The starting design was a nanobody (VHH) that sat against a helical, largely acidic face of TscT, a type II toxin-antitoxin system toxin from Bacillales. All structures and changes in binding described here came from computation, not experiment. Residues are numbered sequentially along each chain, not by an antibody scheme.

Target: MNFEQRNILCDLEVIKDKLDDLFTTHVWHGDDVFKKHRLETREEHILYSASYLENRIQHEQHAELLRVYIEELDKLLTKFREEDKKETLSAPTKVTDNEDLKNINLLKG

Starting design: QLQLVESGGGLVQAGGSMRLSCAASRNISRSYVGWHRQAPGKQRELVAKIGKALIYYADSVKGRFTISRDNTKNTVYLQMNSLKVEDTAVYYCAAWVDSDGRRYWGQGTQVTVSS

Co-folded model of the target and the binder:
């Protein structure tokens, strides 16, 4: 793995951490707003209606961040594949097909 | 399973400083940890969060409060500077444990800011 590929892996780990944080933010928002299976009292209905705009904004922000992080993930994966092609083209060609080993050896305990 | 214990609260004059601590019974060095507060008669609100990559502050505390973690002590801190009377509340620590798939809460610590 060359220096550029190692840098890309570091950047991928940052995006993964951002996705983890976004997921947790999303769940915490849900826990704060959707505390029970259904609204039961008049006061609960009034509170939920009064917070509609804020909840809509949160939903939209979570979706936008997800879109941005997926886009960055896609860009980083594309860069990694291009660097891998450069390394493969510069090495002596040996055809080794080991993809079956990945699919078969899933026993871990 | 996870116990969170807040400490460091008390009485402080407006303009003063205070540091809250959240000590965990399990390793939370890679956990998403937040500070919330609840003033009398108000809903609990998020104050600050520290995740794996991101830090968040509520607008009302930006520039005055700082969240940090000390992995050697398994502790998350909230440094509160330039305290105002409206910062008076019970402050709660919360942590998300990935393996458990849930959020855990501490018991809370009272912060009272006098004018």
């Amino acid at each position: 793995m060359n220096f550029e590929q190692r840098n890309i892996l570091c950047d991928l780990e940052v995006i993964k951490d951002k996705l983890d944080d976004l997921f947790t933010t999303h769940v915490w928002h849900g826990d704060d707003v959707f505390k029970k299976h259904r609204l039961e009292t008049r006061e609960e209905h009034i509170l939920y209606s009064a917070s509609y705009l804020e909840n809509r904004i949160q939903h939209e922000q979570h979706a936008e961040l997800l879109r941005v992080y997926i886009e960055e993930l896609d860009k980083l994966l594309t860069k990694f594949r291009e660097e891998d092609k450069k390394e493969t083209l510069s090495a002596p060609t040996k055809v080794t097909d080991n993809e079956d080993l990945k699919n078969i050896n899933l026993l871990k305990g | 399973q996870l116990q969170l214990v807040e400490s460091g609260g008390g009485l402080v004059q407006a303009g003063g400083s205070m540091r809250l601590s959240c000590a965990a019974s399990r390793n939370i060095s890679r956990s998403y940890v937040g500070w919330h507060r609840q003033a009398p008669g108000k809903q609990r609100e998020l104050v600050a969060k520290i995740g794996k990559a991101l830090i968040y502050y509520a607008d009302s505390v930006k520039g005055r409060f700082t969240i940090s973690r000390d992995n050697t002590k398994n502790t998350v801190y909230l440094q509160m500077n330039s305290l105002k009377v409206e910062d008076t509340a019970v402050y709660y620590c919360a942590a998300w444990v990935d393996s458990d798939g849930r959020r855990y809460w501490g018991q809370g610590t009272q912060v009272t800011v006098s004018s």

The binder's CDR2 residues Lys52, Ala53 and Leu54 made backbone hydrogen bonds to target Asp21. Target Trp28 was surrounded by binder Tyr32, His36, Lys49, Ala94, Trp96 and Arg103. Salt bridges joined binder Arg30, Lys52 and Arg103 to target Asp17, Asp20 and Asp32, respectively. Each step mutated the current lead, the best binder so far, and was compared with it.

The first step, Ala94→Val, enlarged a CDR3 residue that lay against target Trp28. Predicted binding was greatly reduced, and no reliable complex emerged. There may have been too little room beside the indole ring for a branched side chain.

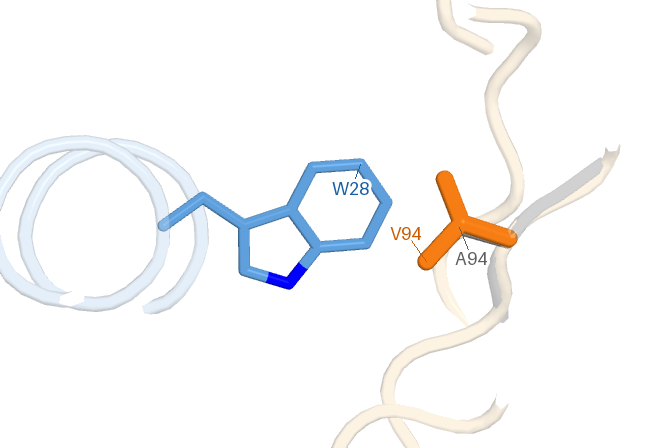
Ala94→Val overlaid on the earlier pose, with the old side chain gray, the new one orange and target Trp28 blue. Only one of the repeated predictions is pictured each time, with dashes for its possible hydrogen bonds; only those that persist from model to model count as bonds in the text.

Tyr32→Lys, in CDR1, replaced a residue that touched target Asp21, Thr24 and Trp28 and hydrogen-bonded to Thr25. This sharply reduced predicted binding and left the binder's placement uncertain. Despite the acids nearby, the site probably needed nonpolar packing more than a charge.

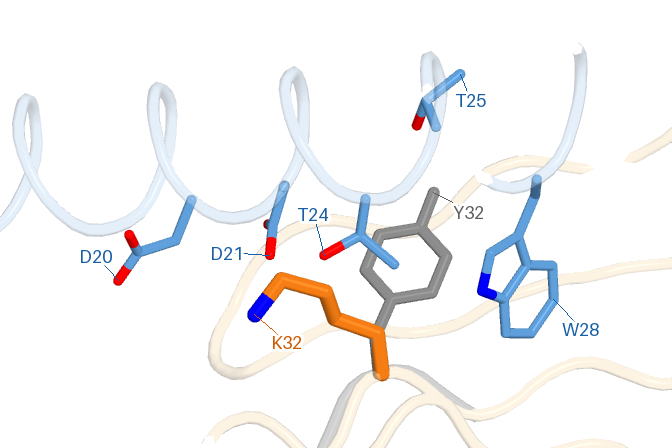
Tyr32→Lys overlaid on the earlier pose, near target Asp21, Thr24, Thr25 and Trp28.

Arg30→Asn removed the CDR1 charge that paired with target Asp17. Predicted binding was essentially unchanged, and arginine stayed. Asparagine made no lasting contact, which suggested that the salt bridge added little.

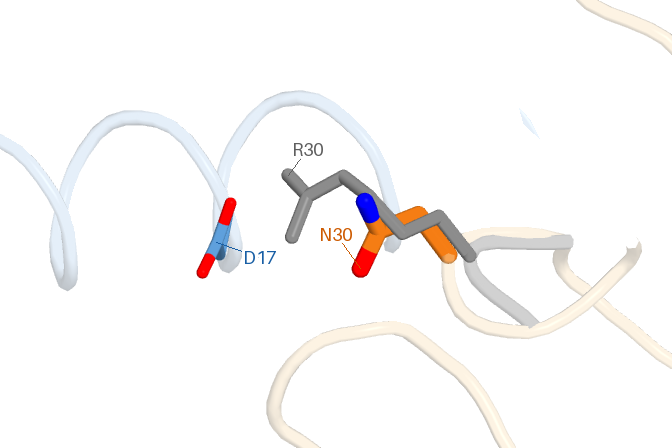
Arg30→Asn beside target Asp17.

The next step combined Lys52→Asn and Arg103→Tyr. The lysine had lain along target Asp17 and paired with Asp20, while the arginine, in CDR3, had rested on target Trp28 and paired with Asp32. Predicted binding was greatly reduced, with no dependable pose. Removing both positive charges was a plausible cause, though their effects could not be separated.

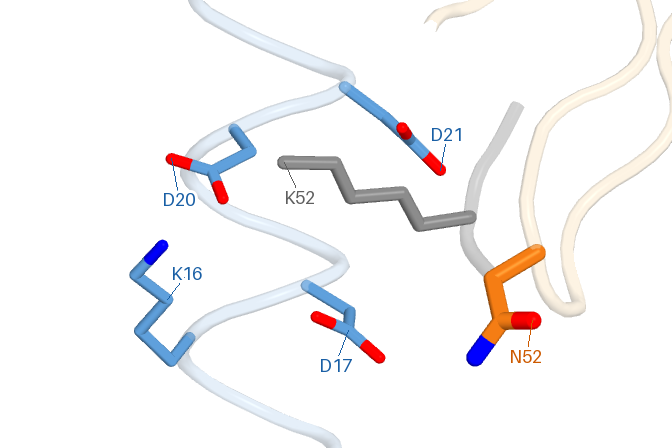
Lys52→Asn overlaid on the earlier pose, near target Lys16, Asp17, Asp20 and Asp21.

Arg30→Tyr and Lys49→Gln replaced the partner of target Asp17 and a CDR2 lysine that hydrogen-bonded to target Thr25 and touched Trp28. Together they strongly reduced predicted binding, and the binder found no convincing position. Since Arg30 had seemed dispensable, the likelier causes were the loss of Lys49 or the bulk of the new tyrosine.

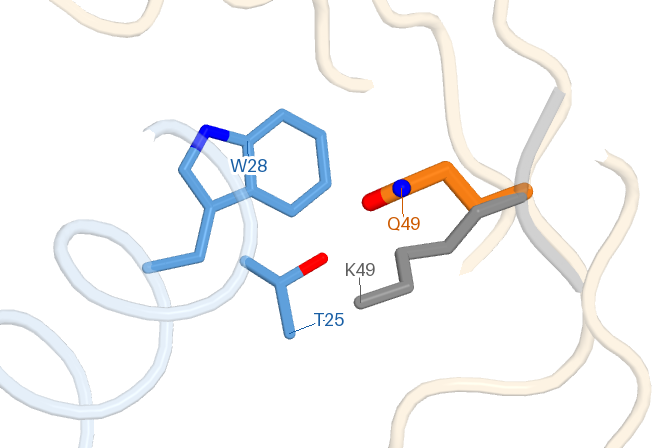
Lys49→Gln overlaid on the earlier pose, near target Thr25 and Trp28.

Tyr32→Phe took the hydroxyl from the residue that hydrogen-bonded to target Thr25. Predicted binding improved, and this variant became the current lead. The hydrogen bond was gone, but the ring still met target Asp21, Thr24 and Trp28. Burying the hydroxyl may have cost more than its bond repaid.

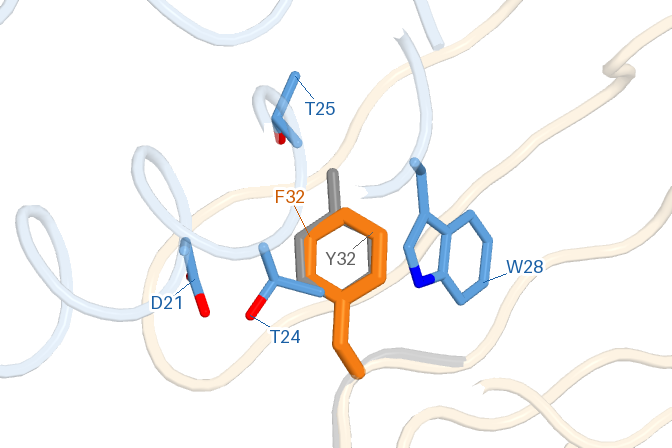
Tyr32→Phe, with the old binder overlaid on the new pose, near target Asp21, Thr24, Thr25 and Trp28.

Leu54→Thr and Gly101→Arg came together. The leucine had touched target Asp21 and bonded to it through the backbone, whereas the CDR3 glycine had no regular contact. The pair improved predicted binding, and both were carried forward. Thr54 kept the backbone bond, added another hydrogen bond to target Asp21 and lay against Lys18. Arg101 made no persistent contact, though its charge may have suited the acidic target from a distance. The new bond was an attractive explanation, but neither mutation was tested alone.

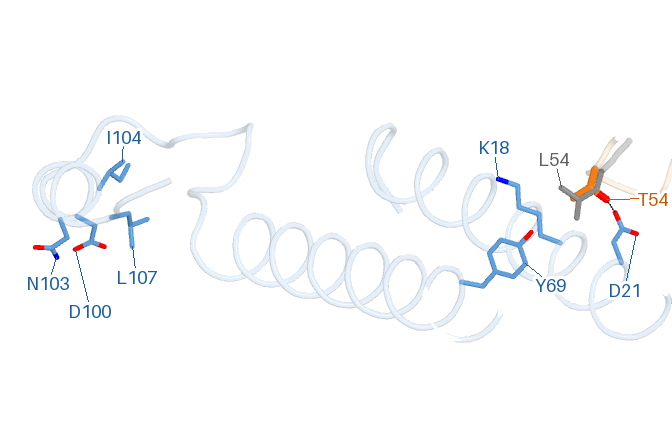
Leu54→Thr among target residues including Lys18, Asp21 and Tyr69.

Arg103→Ile put a hydrophobic residue where arginine had engaged target Trp28 and Asp32. Predicted binding was reduced. Isoleucine touched target Trp28 and Asp31 but could form no salt bridge, so packing alone appeared insufficient here.

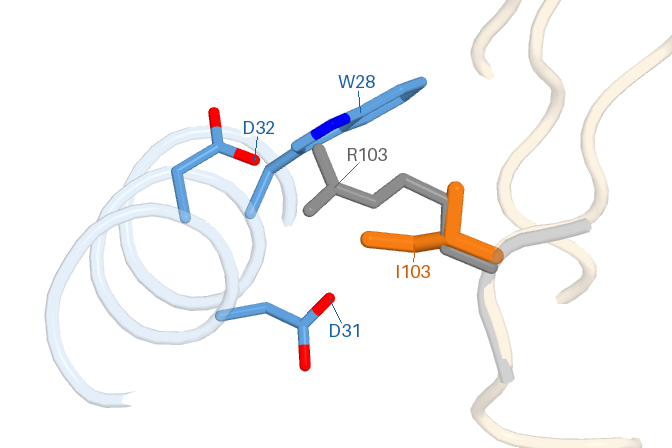
Arg103→Ile with target Trp28, Asp31 and Asp32.

Arg30→Asn was then repeated on the current lead, where the arginine still paired with target Asp17. Again predicted binding was about unchanged, and the mutation was not kept. As before, asparagine found no stable partner, apparently at little cost.

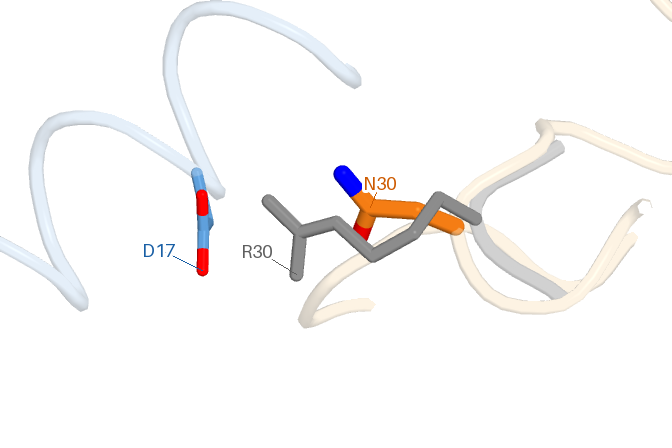
Arg30→Asn next to target Asp17.

Arg30→Tyr was paired with Gly51→Leu, changing that same arginine and a CDR2 glycine that only grazed target Asp21. Predicted binding was severely reduced, and no trustworthy pose remained. Leucine may have crowded the loop whose backbone held target Asp21, although Tyr30 could also have contributed.

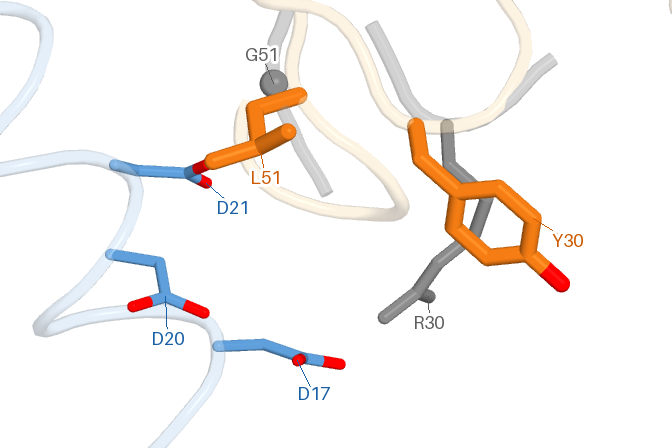
Gly51→Leu and Arg30→Tyr overlaid on the earlier pose, near target Asp17, Asp20 and Asp21.

Lys52→Arg and Arg103→Thr changed the salt-bridge partners of target Asp20 and Asp32. The result was greatly reduced predicted binding. Arg52 preserved the lysine's contacts, Thr103 touched and hydrogen-bonded to target Trp28, and binder Trp96 gained contact with target Phe23. The missing bridge to Asp32 was the most visible loss, but a cost from the larger Arg52 could not be excluded.

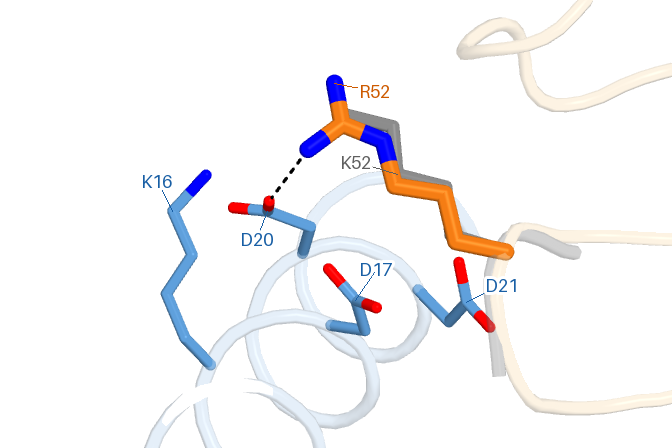
Lys52→Arg with target Lys16, Asp17, Asp20 and Asp21.

Arg103→Glu reversed the charge of the residue that lay on target Trp28 and paired with Asp32. Predicted binding was sharply reduced, and the complex could not be modelled with confidence. Repulsion from target Asp31 and Asp32 would explain why glutamate fared worse than isoleucine.

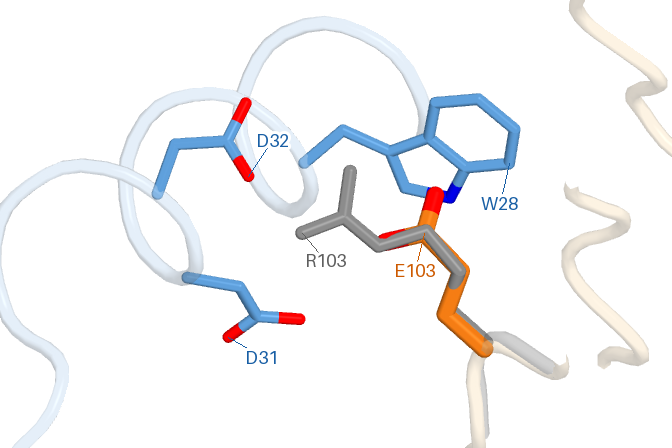
Arg103→Glu overlaid on the earlier pose, near target Trp28, Asp31 and Asp32.

Lys52→His replaced a residue that touched target Asp17 and paired with Asp20, close to the like charge of target Lys16. This greatly reduced predicted binding. Histidine touched both aspartates and added a hydrogen bond to target Asp21, but the salt bridge disappeared, as did the contact of binder Ala53 with target Lys18. A mostly neutral ring probably could not stand in for the charge.

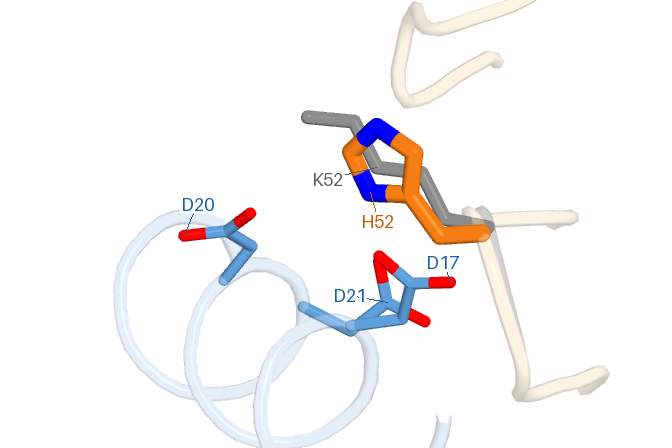
Lys52→His with target Asp17, Asp20 and Asp21.

Phe32→Val and Arg103→Leu replaced the ring spanning target Asp21, Thr24, Thr25 and Trp28, along with the partner of target Asp32. Predicted binding was strongly reduced. Val32 reached only target Thr24 and Trp28, and Leu103 only Trp28. Thinner packing and the lost salt bridge may both have mattered.

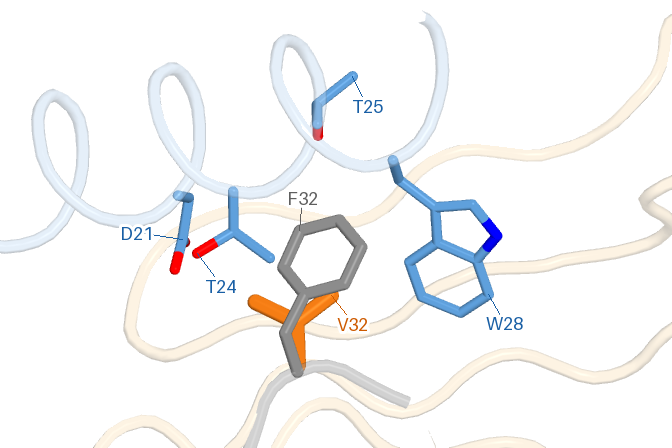
Phe32→Val with target Asp21, Thr24, Thr25 and Trp28.

Thr54→Ser with Arg103→Leu trimmed a methyl from the residue against target Lys18 and Asp21 and again removed the partner of target Asp32. Predicted binding was greatly reduced, leaving no reliable pose. Losing the arginine probably contributed, while the serine's share remained unknown.

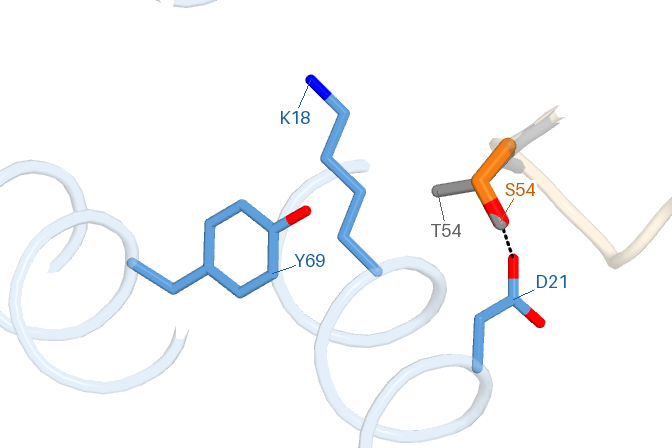
Thr54→Ser overlaid on the earlier pose, near target Lys18, Asp21 and Tyr69.

Gly34→Lys added a long side chain at a CDR1 position that had just brushed target Trp28. It reduced predicted binding. The lysine lay against that tryptophan, but binder His36 lost its own contact with it, and binder Lys49 lost its hydrogen bond to target Thr25. The added bulk seemed to displace useful neighbours.

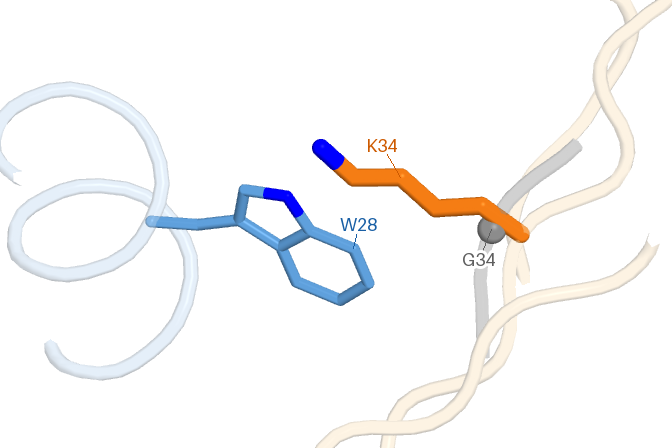
Gly34→Lys beside target Trp28.

Phe32→Met exchanged the ring against target Asp21, Thr24, Thr25 and Trp28 for a flexible nonpolar chain. Predicted binding improved, making this the current lead. Methionine kept all those contacts except Thr25, against which binder Lys49 now packed. Binder Ala53 and Ala94 lost touch with target Lys18 and Trp28, respectively. Methionine may have fitted the surface more easily, but the contacts did not clearly explain the gain.

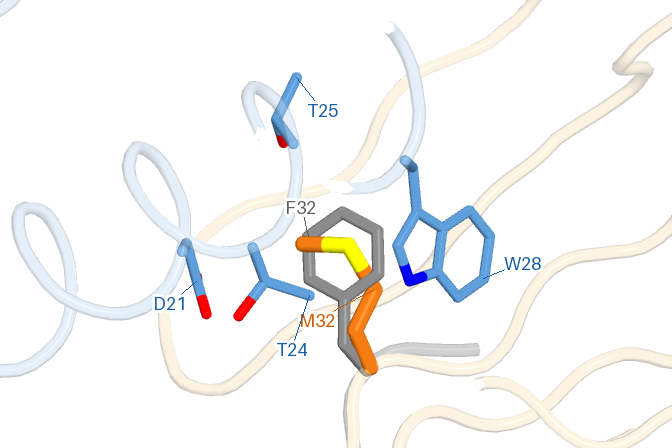
Phe32→Met with target Asp21, Thr24, Thr25 and Trp28.

Met32→Val and Lys49→Ser shortened the residue against target Asp21, Thr24 and Trp28 and the one hydrogen-bonded to target Thr25. Predicted binding was reduced. Valine kept the same partners, and binder Ala53 and Thr54 gained contact with target Lys18, but serine scarcely reached Thr25. The lost hydrogen bond, a looser fit of valine, or both could have been responsible.

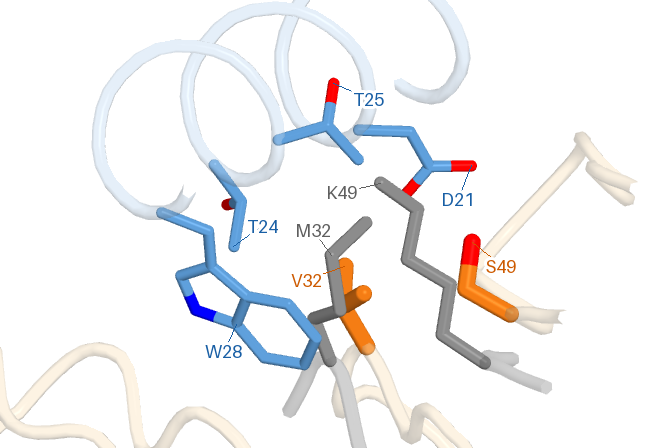
Met32→Val and Lys49→Ser with target Asp21, Thr24, Thr25 and Trp28.

The best design overall carried Tyr32→Met, Leu54→Thr and Gly101→Arg. Its predicted binding was greatly improved over the start, and its interface was modelled with confidence.

Final design: QLQLVESGGGLVQAGGSMRLSCAASRNISRSMVGWHRQAPGKQRELVAKIGKATIYYADSVKGRFTISRDNTKNTVYLQMNSLKVEDTAVYYCAAWVDSDRRRYWGQGTQVTVSS

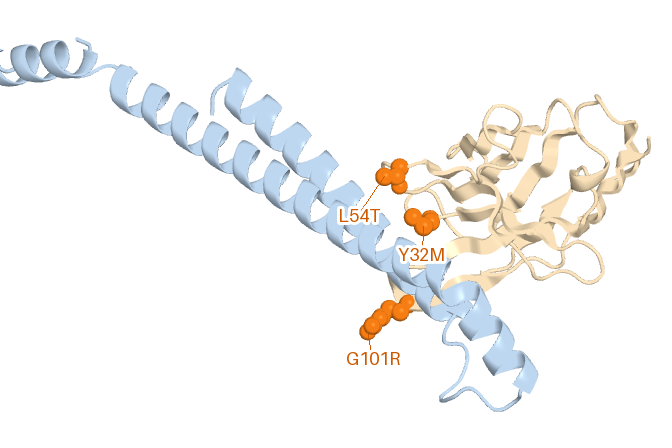
The final complex, with the target pale blue, the binder pale orange and the side chains that differ from the start as orange spheres.

The predictions favored a binder that enclosed target Trp28, hydrogen-bonded to target Asp21 and met target Asp20 and Asp32 with positive charges. Binder Lys52 and Arg103 supplied those charges, whereas the salt bridge from Arg30 seemed optional. Binder position 32 did best with a sizeable nonpolar side chain, methionine ahead of phenylalanine and then tyrosine, alongside the unvaried His36 and Trp96. In CDR2, the favored design had Lys49 bonding to target Thr25 and Thr54 to target Asp21, though both positions were tested only in paired mutations. The predictions argued against lysine at binder position 32, loss of positive charge at 52 or 103, an acid at 103 especially, and added bulk at 34, 94 and possibly 51.